User: The target is a ubiquitin-like domain-containing protein from asterids: MVSFTDALCPRNMRVVVEILIGKLFYIQVGNNATVLDLKKKIGAQEKLPVDRLILLMYENLMNENESSLVDYGVEDGSHVYLFFNTQKDGLTHLSPLCNSEPV

The starting nanobody, numbered sequentially along its chain, is: DVQLVESGGGLVQAGGSLGLSCAASGTISSMNIMGWYRQAPGKQREMVATSYDDGTKYYADSAKGRFTISRDNAKNTVYLQMNSLKPEDTAVYYCNYLRQNGDGSWSLYWGQGTQVTVSS

Structure prediction before any mutation:
């Protein structure tokens, strides 16, 4: 579905994303969405590069971009932790957006 | 390829303190994140505190002001000092280790957990 009107699509689910230490935001995705689809929506909403997003659902790392969210057990209201890799060259020091020091 | 051993849990009265430690061994990376999570019976595992390899630290709202995460990079060990404990802090506390692999992907490792019980 590429329409802006979700009322014409299969049922959606709302994923709660928590950037470390309490910044919460909601992302709406289709029930058939992949991990990559979720990352893309997060990137668009929060102005983040998609390839630097690391998602953890409780104890499970969501490492397979092509897998569906429901394969990871994501449901409506599921809570996902977001880590953000700030390094361009593959070296990483993760820095959550809301508590990062200014650059 | 990373093994984590938690210790320091136990039974404590409300208002008391406990210190947890978690030693990582195996295929250690300089680029890592270590953290403490907890899981109470019938609840989902939740983040308590996170420590980045650069020293940046983050705490869940329930932990702020009471818990302190610290790390000793030479020993690959992370600590959680828990003060002013409440019965709602009762849970199994898990250490984790998030490692960047050589291909840029990430691997997540968990310890076996240590029980913390806070009695009234």
């Amino acid at each position: 579905m590429v329409s802006f009107t979700d009322a014409l699509c299969p049922r959606n689910m709302r994923v709660v994303v928590e950037i470390l230490i309490g910044k919460l935001f909601y992302i709406q995705v289709g029930n058939n969405a992949t991990v990559l689809d979720l990352k893309k929506k997060i990137g668009a909403q929060e102005k983040l590069p998609v390839d630097r997003l690391i998602l953890l659902m409780y104890e499970n790392l969501m490492n397979e971009n092509e897998s569906s969210l429901v394969d990871y057990g994501v449901e409506d209201g599921s809570h996902v932790y977001l880590f953000f890799n700030t390094q361009k060259d593959g070296l990483t020091h993760l820095s959550p957006l809301c508590n990062s020091e200014p650059v | 390829d990373v093994q984590l051993v938690e210790s320091g849990g136990g039974l404590v009265q409300a208002g008391g303190s406990l210190g947890l430690s978690c030693a990582a061994s195996g295929t250690i990376s300089s680029m890592n994140i270590m953290g403490w999570y907890r899981q109470a019976p019938g609840k989902q595992r939740e983040m308590v505190a996170t420590s980045y390899d650069d020293g940046t630290k983050y705490y869940a709202d329930s932990a702020k002001g009471r818990f302190t995460i610290s790390r000793d990079n030479a020993k690959n060990t992370v600590y959680l000092q828990m003060n002013s404990l409440k019965p709602e802090d009762t849970a199994v506390y898990y250490c984790n280790y998030l490692r960047q692999n050589g291909d840029g992907s990430w691997s997540l490792y968990w310890g076996q957990g240590t029980q913390v019980t806070v009695s009234s």

Reply: All structures and binding changes here are computed predictions, not experimental observations.

User: The first mutant has glutamate in place of the binder's Ser107, a CDR3 residue that grazes the target's Leu61. Is it predicted to bind better or worse than the starting design?

Reply: Neither; predicted binding is about equal. Glutamate also just grazes Leu61, so its charge seems to find no partner. The starting design remains our reference.

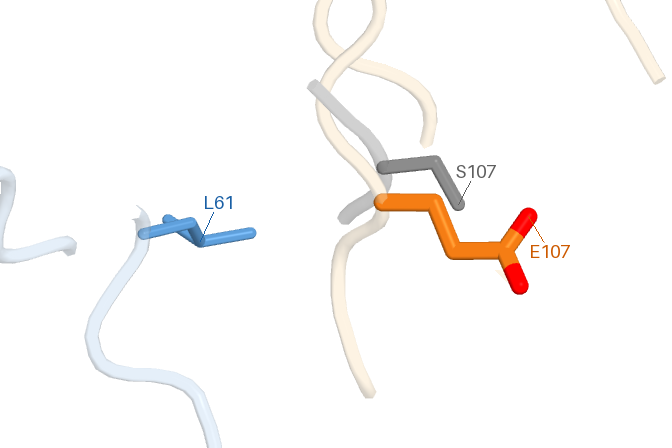
Glutamate in place of Ser107 near the target's Leu61, with the old side chain gray, the new one orange and target residues blue. Here and below, any dashes link polar atoms that lie close in one sampled model; some don't hold up in repeat predictions, and the text doesn't count them.

User: Take asparagine in place of Met31 in CDR1, with isoleucine in place of Asp54 and threonine in place of Lys57 in CDR2. None of the old residues touches the target steadily. Does this undermine the reference's binding?

Reply: No, it is predicted to build on it, and this mutant becomes the reference. Asn31 hydrogen-bonds to the target's Asn85 and Gln87 and rests against Gln87. The binder's Ile54 brushes the target's Thr86, while Thr57 makes no lasting contact. Reaching this polar loop plausibly helps, but no single replacement can take the credit.

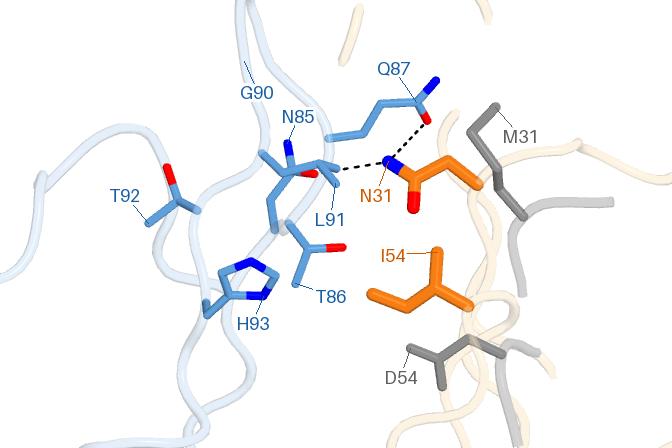
Asparagine in place of Met31 and isoleucine in place of Asp54, with the target's Asn85, Thr86 and Gln87.

User: The binder's Tyr59, in CDR2, only skims the target's Ile21. Would tryptophan in its place change binding?

Reply: No, essentially no difference is predicted, so the reference stays. Tryptophan skims the target's Ile21 and Glu101, probably too lightly for the larger ring to matter.

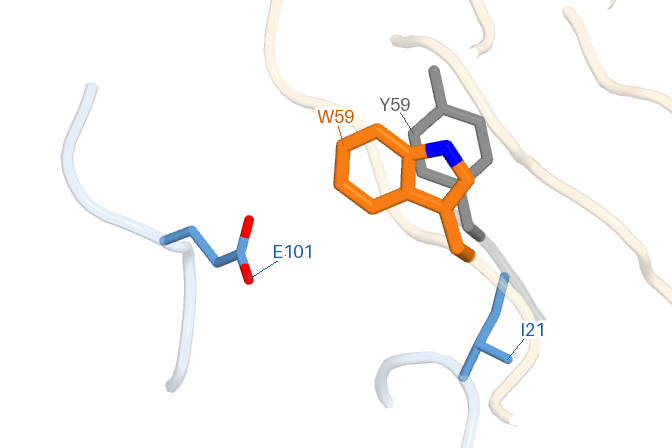
Tryptophan in place of Tyr59, with the target's Ile21 and Glu101.

User: Tyr52 in CDR2 hydrogen-bonds to the backbone of the target's Phe84 and lies against its Thr86. With leucine in place of Tyr52, does the binder hold on any differently?

Reply: Yes, its predicted hold is far weaker, and the reference stands. Leucine makes no steady contact, and the binder's Asn31 loses its hydrogen bond to the target's Asn85. Lacking tyrosine's reach and hydroxyl, leucine probably cannot anchor this part of the interface.

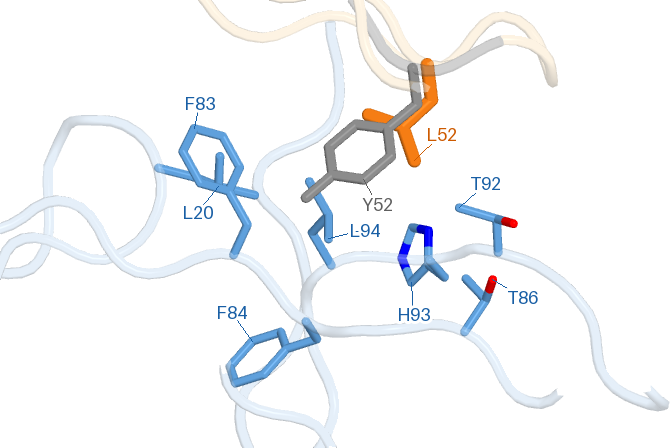
Leucine in place of Tyr52, with the target's Phe83, Phe84 and Thr86.

User: Back at the binder's Tyr59, with its slight touch on the target's Ile21, would I regret ordering aspartate in its place?

Reply: No, predicted binding improves, making this the new reference. Aspartate touches Ile21 just as slightly, so the contacts don't explain the gain.

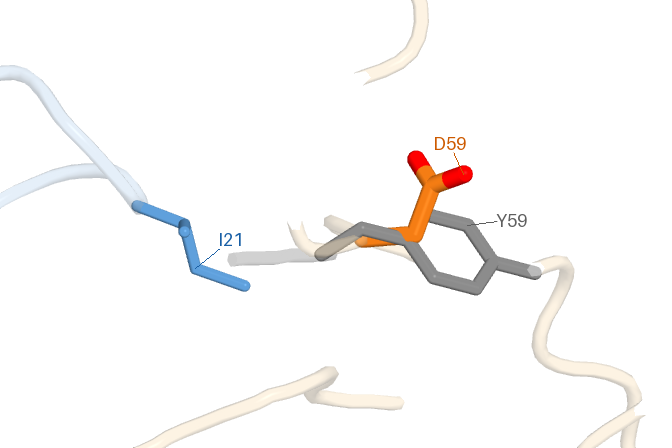
Aspartate in place of Tyr59, with the target's Ile21.

User: Leu108 in CDR3 nestles against the target's Leu56 and Leu61. How does valine in its place stack up against the reference?

Reply: Roughly level in predicted binding, so it isn't kept. The shorter valine reaches only Leu61, but the binder's Trp110 now meets Leu56, which may make up the difference.

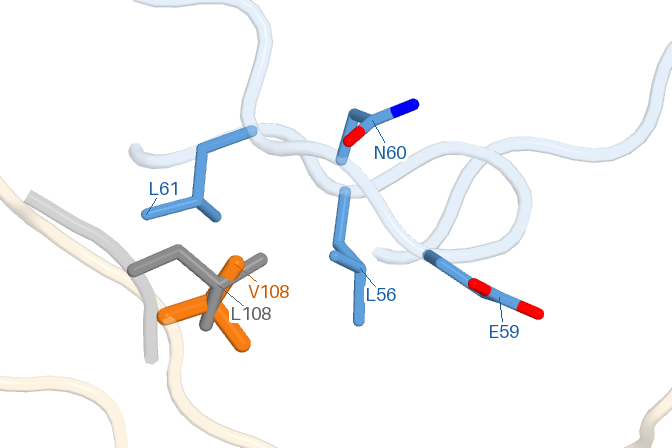
Valine in place of Leu108, with the target's Leu56 and Leu61.

User: With Asp59 present, the binder's Tyr52 still bonds to the target's Phe84 backbone and contacts Thr86. Tell me whether leucine in place of Tyr52 is better or worse on this background.

Reply: Worse, by prediction, and the reference is unchanged. Leucine merely brushes the target's Phe83. Losses on both backgrounds suggest that a hydrophobic side chain alone cannot stand in for tyrosine's ring and hydrogen bond.

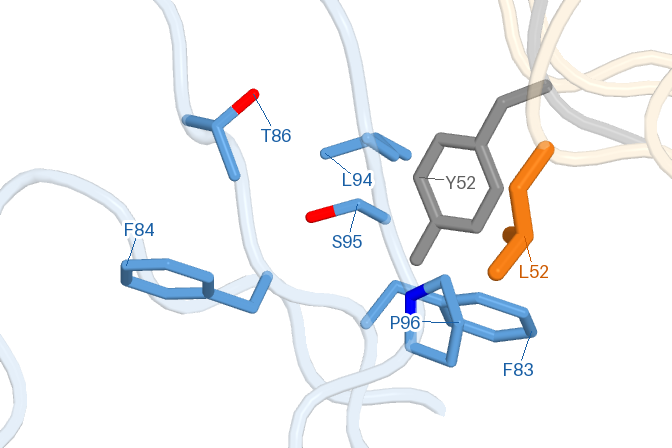
Leucine in place of Tyr52 on the Asp59 background, with the target's Phe83, Phe84 and Thr86.

User: Does threonine in place of the binder's Leu108, which contacts the target's Leu56 and Leu61, undermine what the reference does well?

Reply: Yes, it undermines predicted binding, so leucine stays. Threonine retains only Leu61. The binder's Leu98 also loses the target's Leu61, and the binder's Ile54 loses the target's Thr86. Since the similarly sized valine is tolerated, the likely trouble is a polar hydroxyl in a hydrophobic patch.

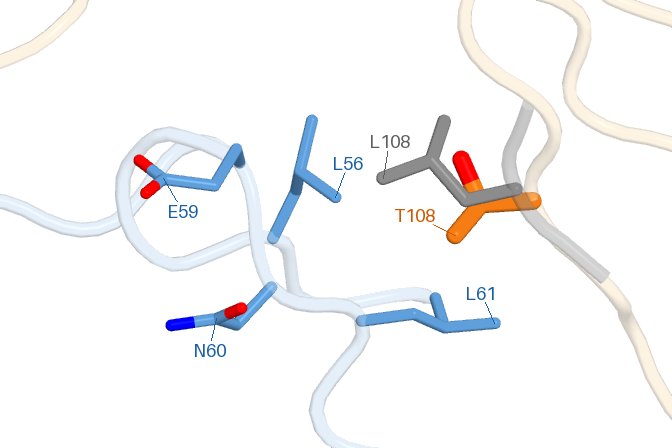
Threonine in place of Leu108, with the target's Leu56 and Leu61.

User: Thr50 in CDR2 sits against the target's Phe83. Would tyrosine in its place bind any differently?

Reply: Yes, more weakly in the model, so threonine stays. Tyrosine keeps the Phe83 contact and adds a hydrogen bond to the backbone of the target's Ile19. The contacts don't account for the loss, though the large ring may crowd the site.

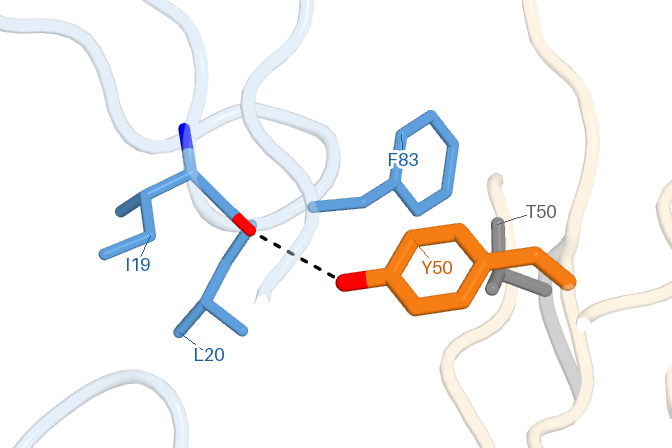
Tyrosine in place of Thr50, with the target's Ile19 and Phe83.

User: Asp53 in CDR2 hydrogen-bonds to the target's Gln87. If we put tyrosine in place of Asp53, does the binder's hold change?

Reply: Not really; the predicted hold is as before, and so is the reference. Tyrosine finds no steady partner, and the binder's Ile54 slips off the target's Thr86. The aspartate's hydrogen bond appears dispensable.

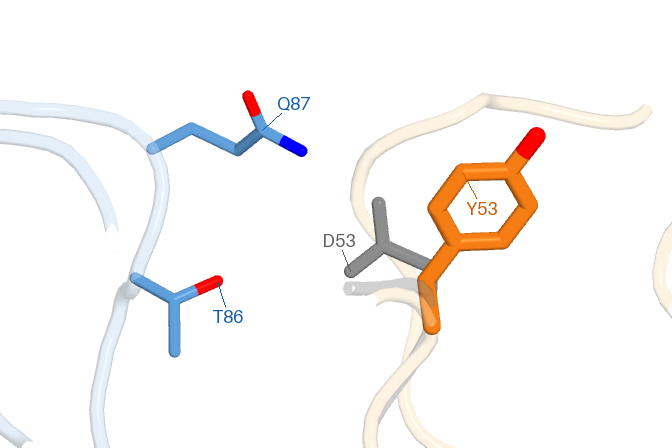
Tyrosine in place of Asp53, with the target's Thr86 and Gln87.

User: The binder's Asn31 hydrogen-bonds to the target's Asn85 and leans on its Gln87. Is isoleucine in place of Asn31 something I'd regret ordering?

Reply: Probably; predicted binding gets worse, so asparagine stays. Isoleucine still leans on Gln87, but its side chain cannot hydrogen-bond. That suggests the polar link to Asn85 matters.

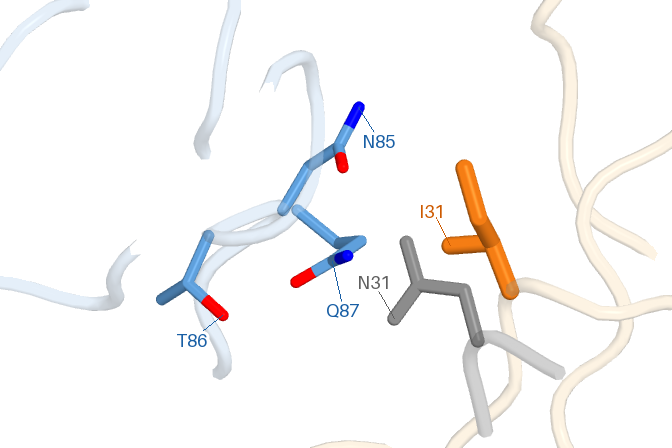
Isoleucine in place of Asn31, with the target's Asn85 and Gln87.

User: Consider valine in place of Tyr58, valine in place of Trp106 and tyrosine in place of Leu108. The binder's Tyr58, in CDR2, contacts the target's Leu20 and Leu97. Trp106, in CDR3, lies against the target's Ile54 and Asn85 and makes a backbone hydrogen bond to Asn63. Leu108 meets the target's Leu56 and Leu61. How does this mutant stack up?

Reply: Far behind the reference in predicted binding, and none of it is kept. The model cannot place this binder reliably, so its contacts are unknown. Removing two aromatic rings while enlarging position 108 could spoil the hydrophobic fit, but the effects can't be separated.

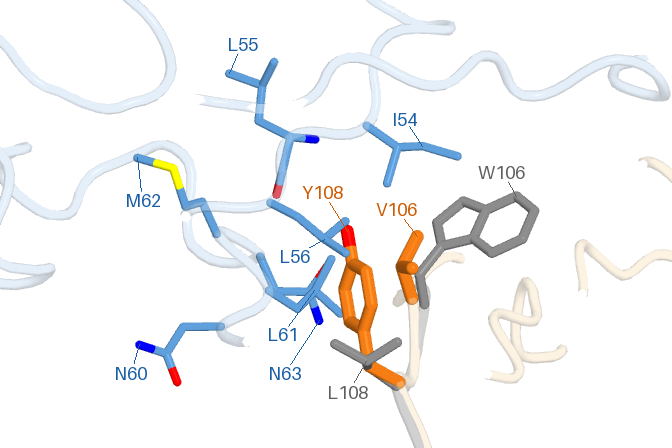
Valine in place of Trp106 and tyrosine in place of Leu108, overlaid on the reference's pose, with the target's Ile54, Leu56, Leu61 and Asn63.

User: Tell me whether serine in place of the binder's Asp53, which hydrogen-bonds to the target's Gln87, leaves binding better or worse.

Reply: Better, as computed, and this becomes the reference. Serine has no steady contact itself, but its neighbors shift. The binder's Tyr52 gains packing against the target's Phe83 and Phe84, and the binder's Ile54 trades packing on the target's Thr86 for a backbone hydrogen bond to it. Tyrosine also removes the charge without a gain, so serine's small size may be what lets CDR2 settle in.

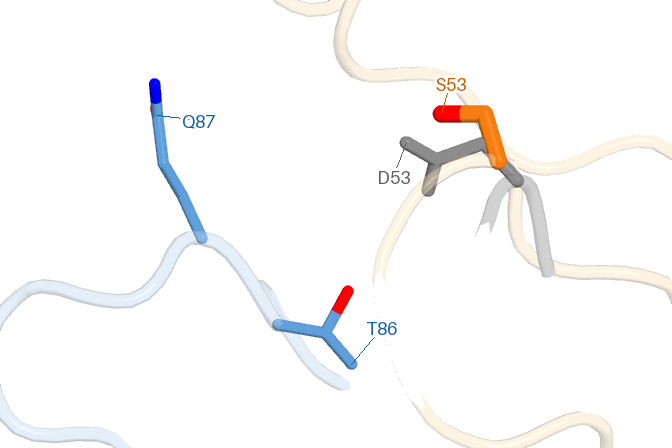
Serine in place of Asp53, with the target's Thr86 and Gln87.

User: The binder's Tyr58 now rests on the target's Leu20 and Phe84. Does threonine in its place undermine binding?

Reply: No, it is predicted to keep pace, though it doesn't displace the reference. Threonine only grazes Leu20, so the ring's packing seems to contribute little on this background.

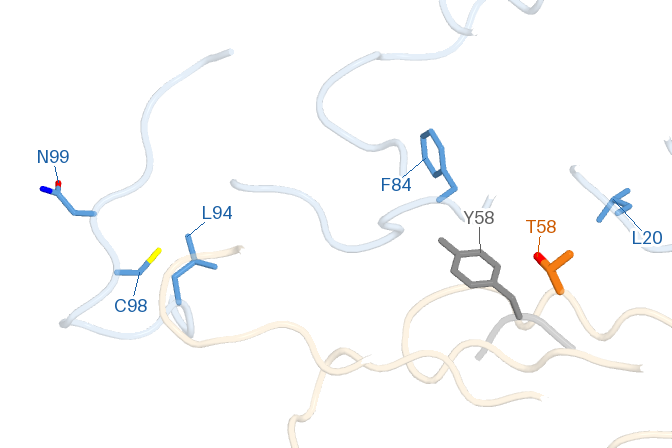
Threonine in place of Tyr58, with the target's Leu20 and Phe84.

User: Take lysine in place of Ile33, arginine in place of Ile54 and serine in place of Thr56. The binder's Ile33, in CDR1, contacts the target's Phe83. Its Ile54 makes a backbone hydrogen bond to the target's Thr86 and leans on Gln87, while Thr56, in CDR2, has no steady contact. Would this mutant bind any differently?

Reply: Yes, far more weakly by prediction, so the reference holds. No trustworthy bound arrangement emerges. A charged lysine against Phe83 is a plausible problem, as is the long, charged arginine, but none of these replacements is examined alone.

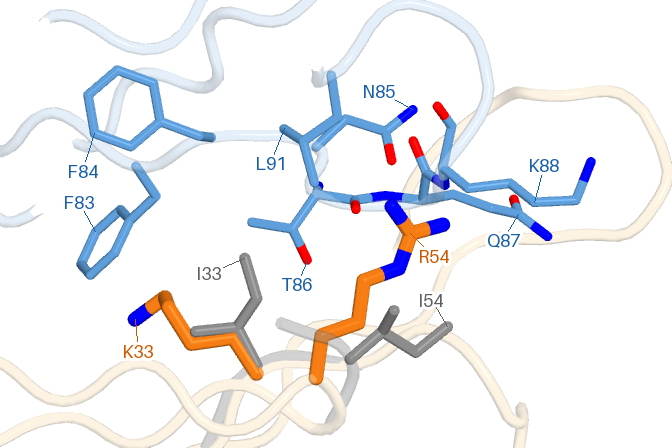
Lysine in place of Ile33 and arginine in place of Ile54, overlaid on the reference's pose, with the target's Phe83, Thr86 and Gln87.

User: The binder's Ser107 still just grazes the target's Leu61. With aspartate in its place, does the binder hold on any differently?

Reply: Not really; the predicted hold is the same, and serine stays. Like glutamate, aspartate only grazes Leu61, suggesting that this side chain lies outside the main interface.

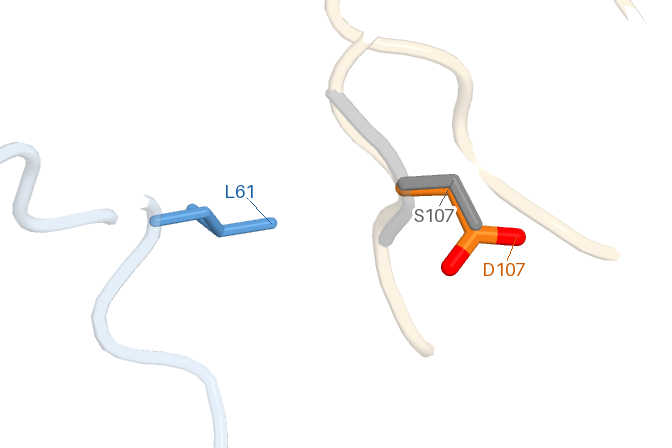
Aspartate in place of Ser107, with the target's Leu61.

User: Which design comes out best overall?

Reply: The current reference, which is predicted to bind far better than the start, with a confidently modelled interface. It carries Asn31, Ser53, Ile54, Thr57 and Asp59, and its sequence is: DVQLVESGGGLVQAGGSLGLSCAASGTISSNNIMGWYRQAPGKQREMVATSYSIGTTYDADSAKGRFTISRDNAKNTVYLQMNSLKPEDTAVYYCNYLRQNGDGSWSLYWGQGTQVTVSS

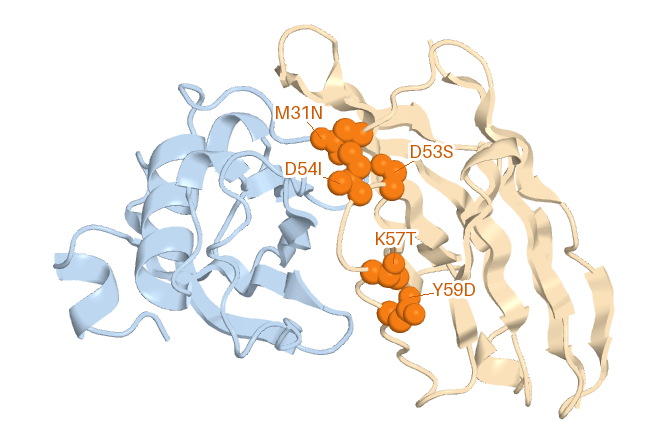
The final complex, with the target pale blue, the binder pale orange and side chains that differ from the start as orange spheres.

User: What does this target want from a binder?

Reply: The predictions favor hydrophobic cover for its strands, with hydrogen bonds along the neighboring loops. The binder's Ile33, Met47, Thr50, Tyr52 and Leu98 gather around the target's Phe83, while Leu98 and Leu108 cover the target's Leu56 and Leu61, and Trp106 covers the target's Ile54. The framework contributes too: Tyr37 and Met47 meet the target's Tyr81, and Arg45 and Trp110 engage the target's Glu59, the arginine through a salt bridge. Several of these roles rest on modelled contacts alone.

The clearest preferences on the binder are tyrosine at 52 to bond with the target's Phe84 backbone, asparagine at 31 to bond with the target's Asn85, small serine at 53, and nonpolar leucine or valine at 108. Aspartate is favored at 59 for unclear reasons, while 107 tolerates acids and 58 tolerates threonine.

The predictions argue against leucine at 52, isoleucine at 31, a bulky tyrosine at 50 and polar threonine at 108. They also disfavor the combinations that put positive charges at 33 and 54, or strip the rings from 58 and 106 while enlarging 108.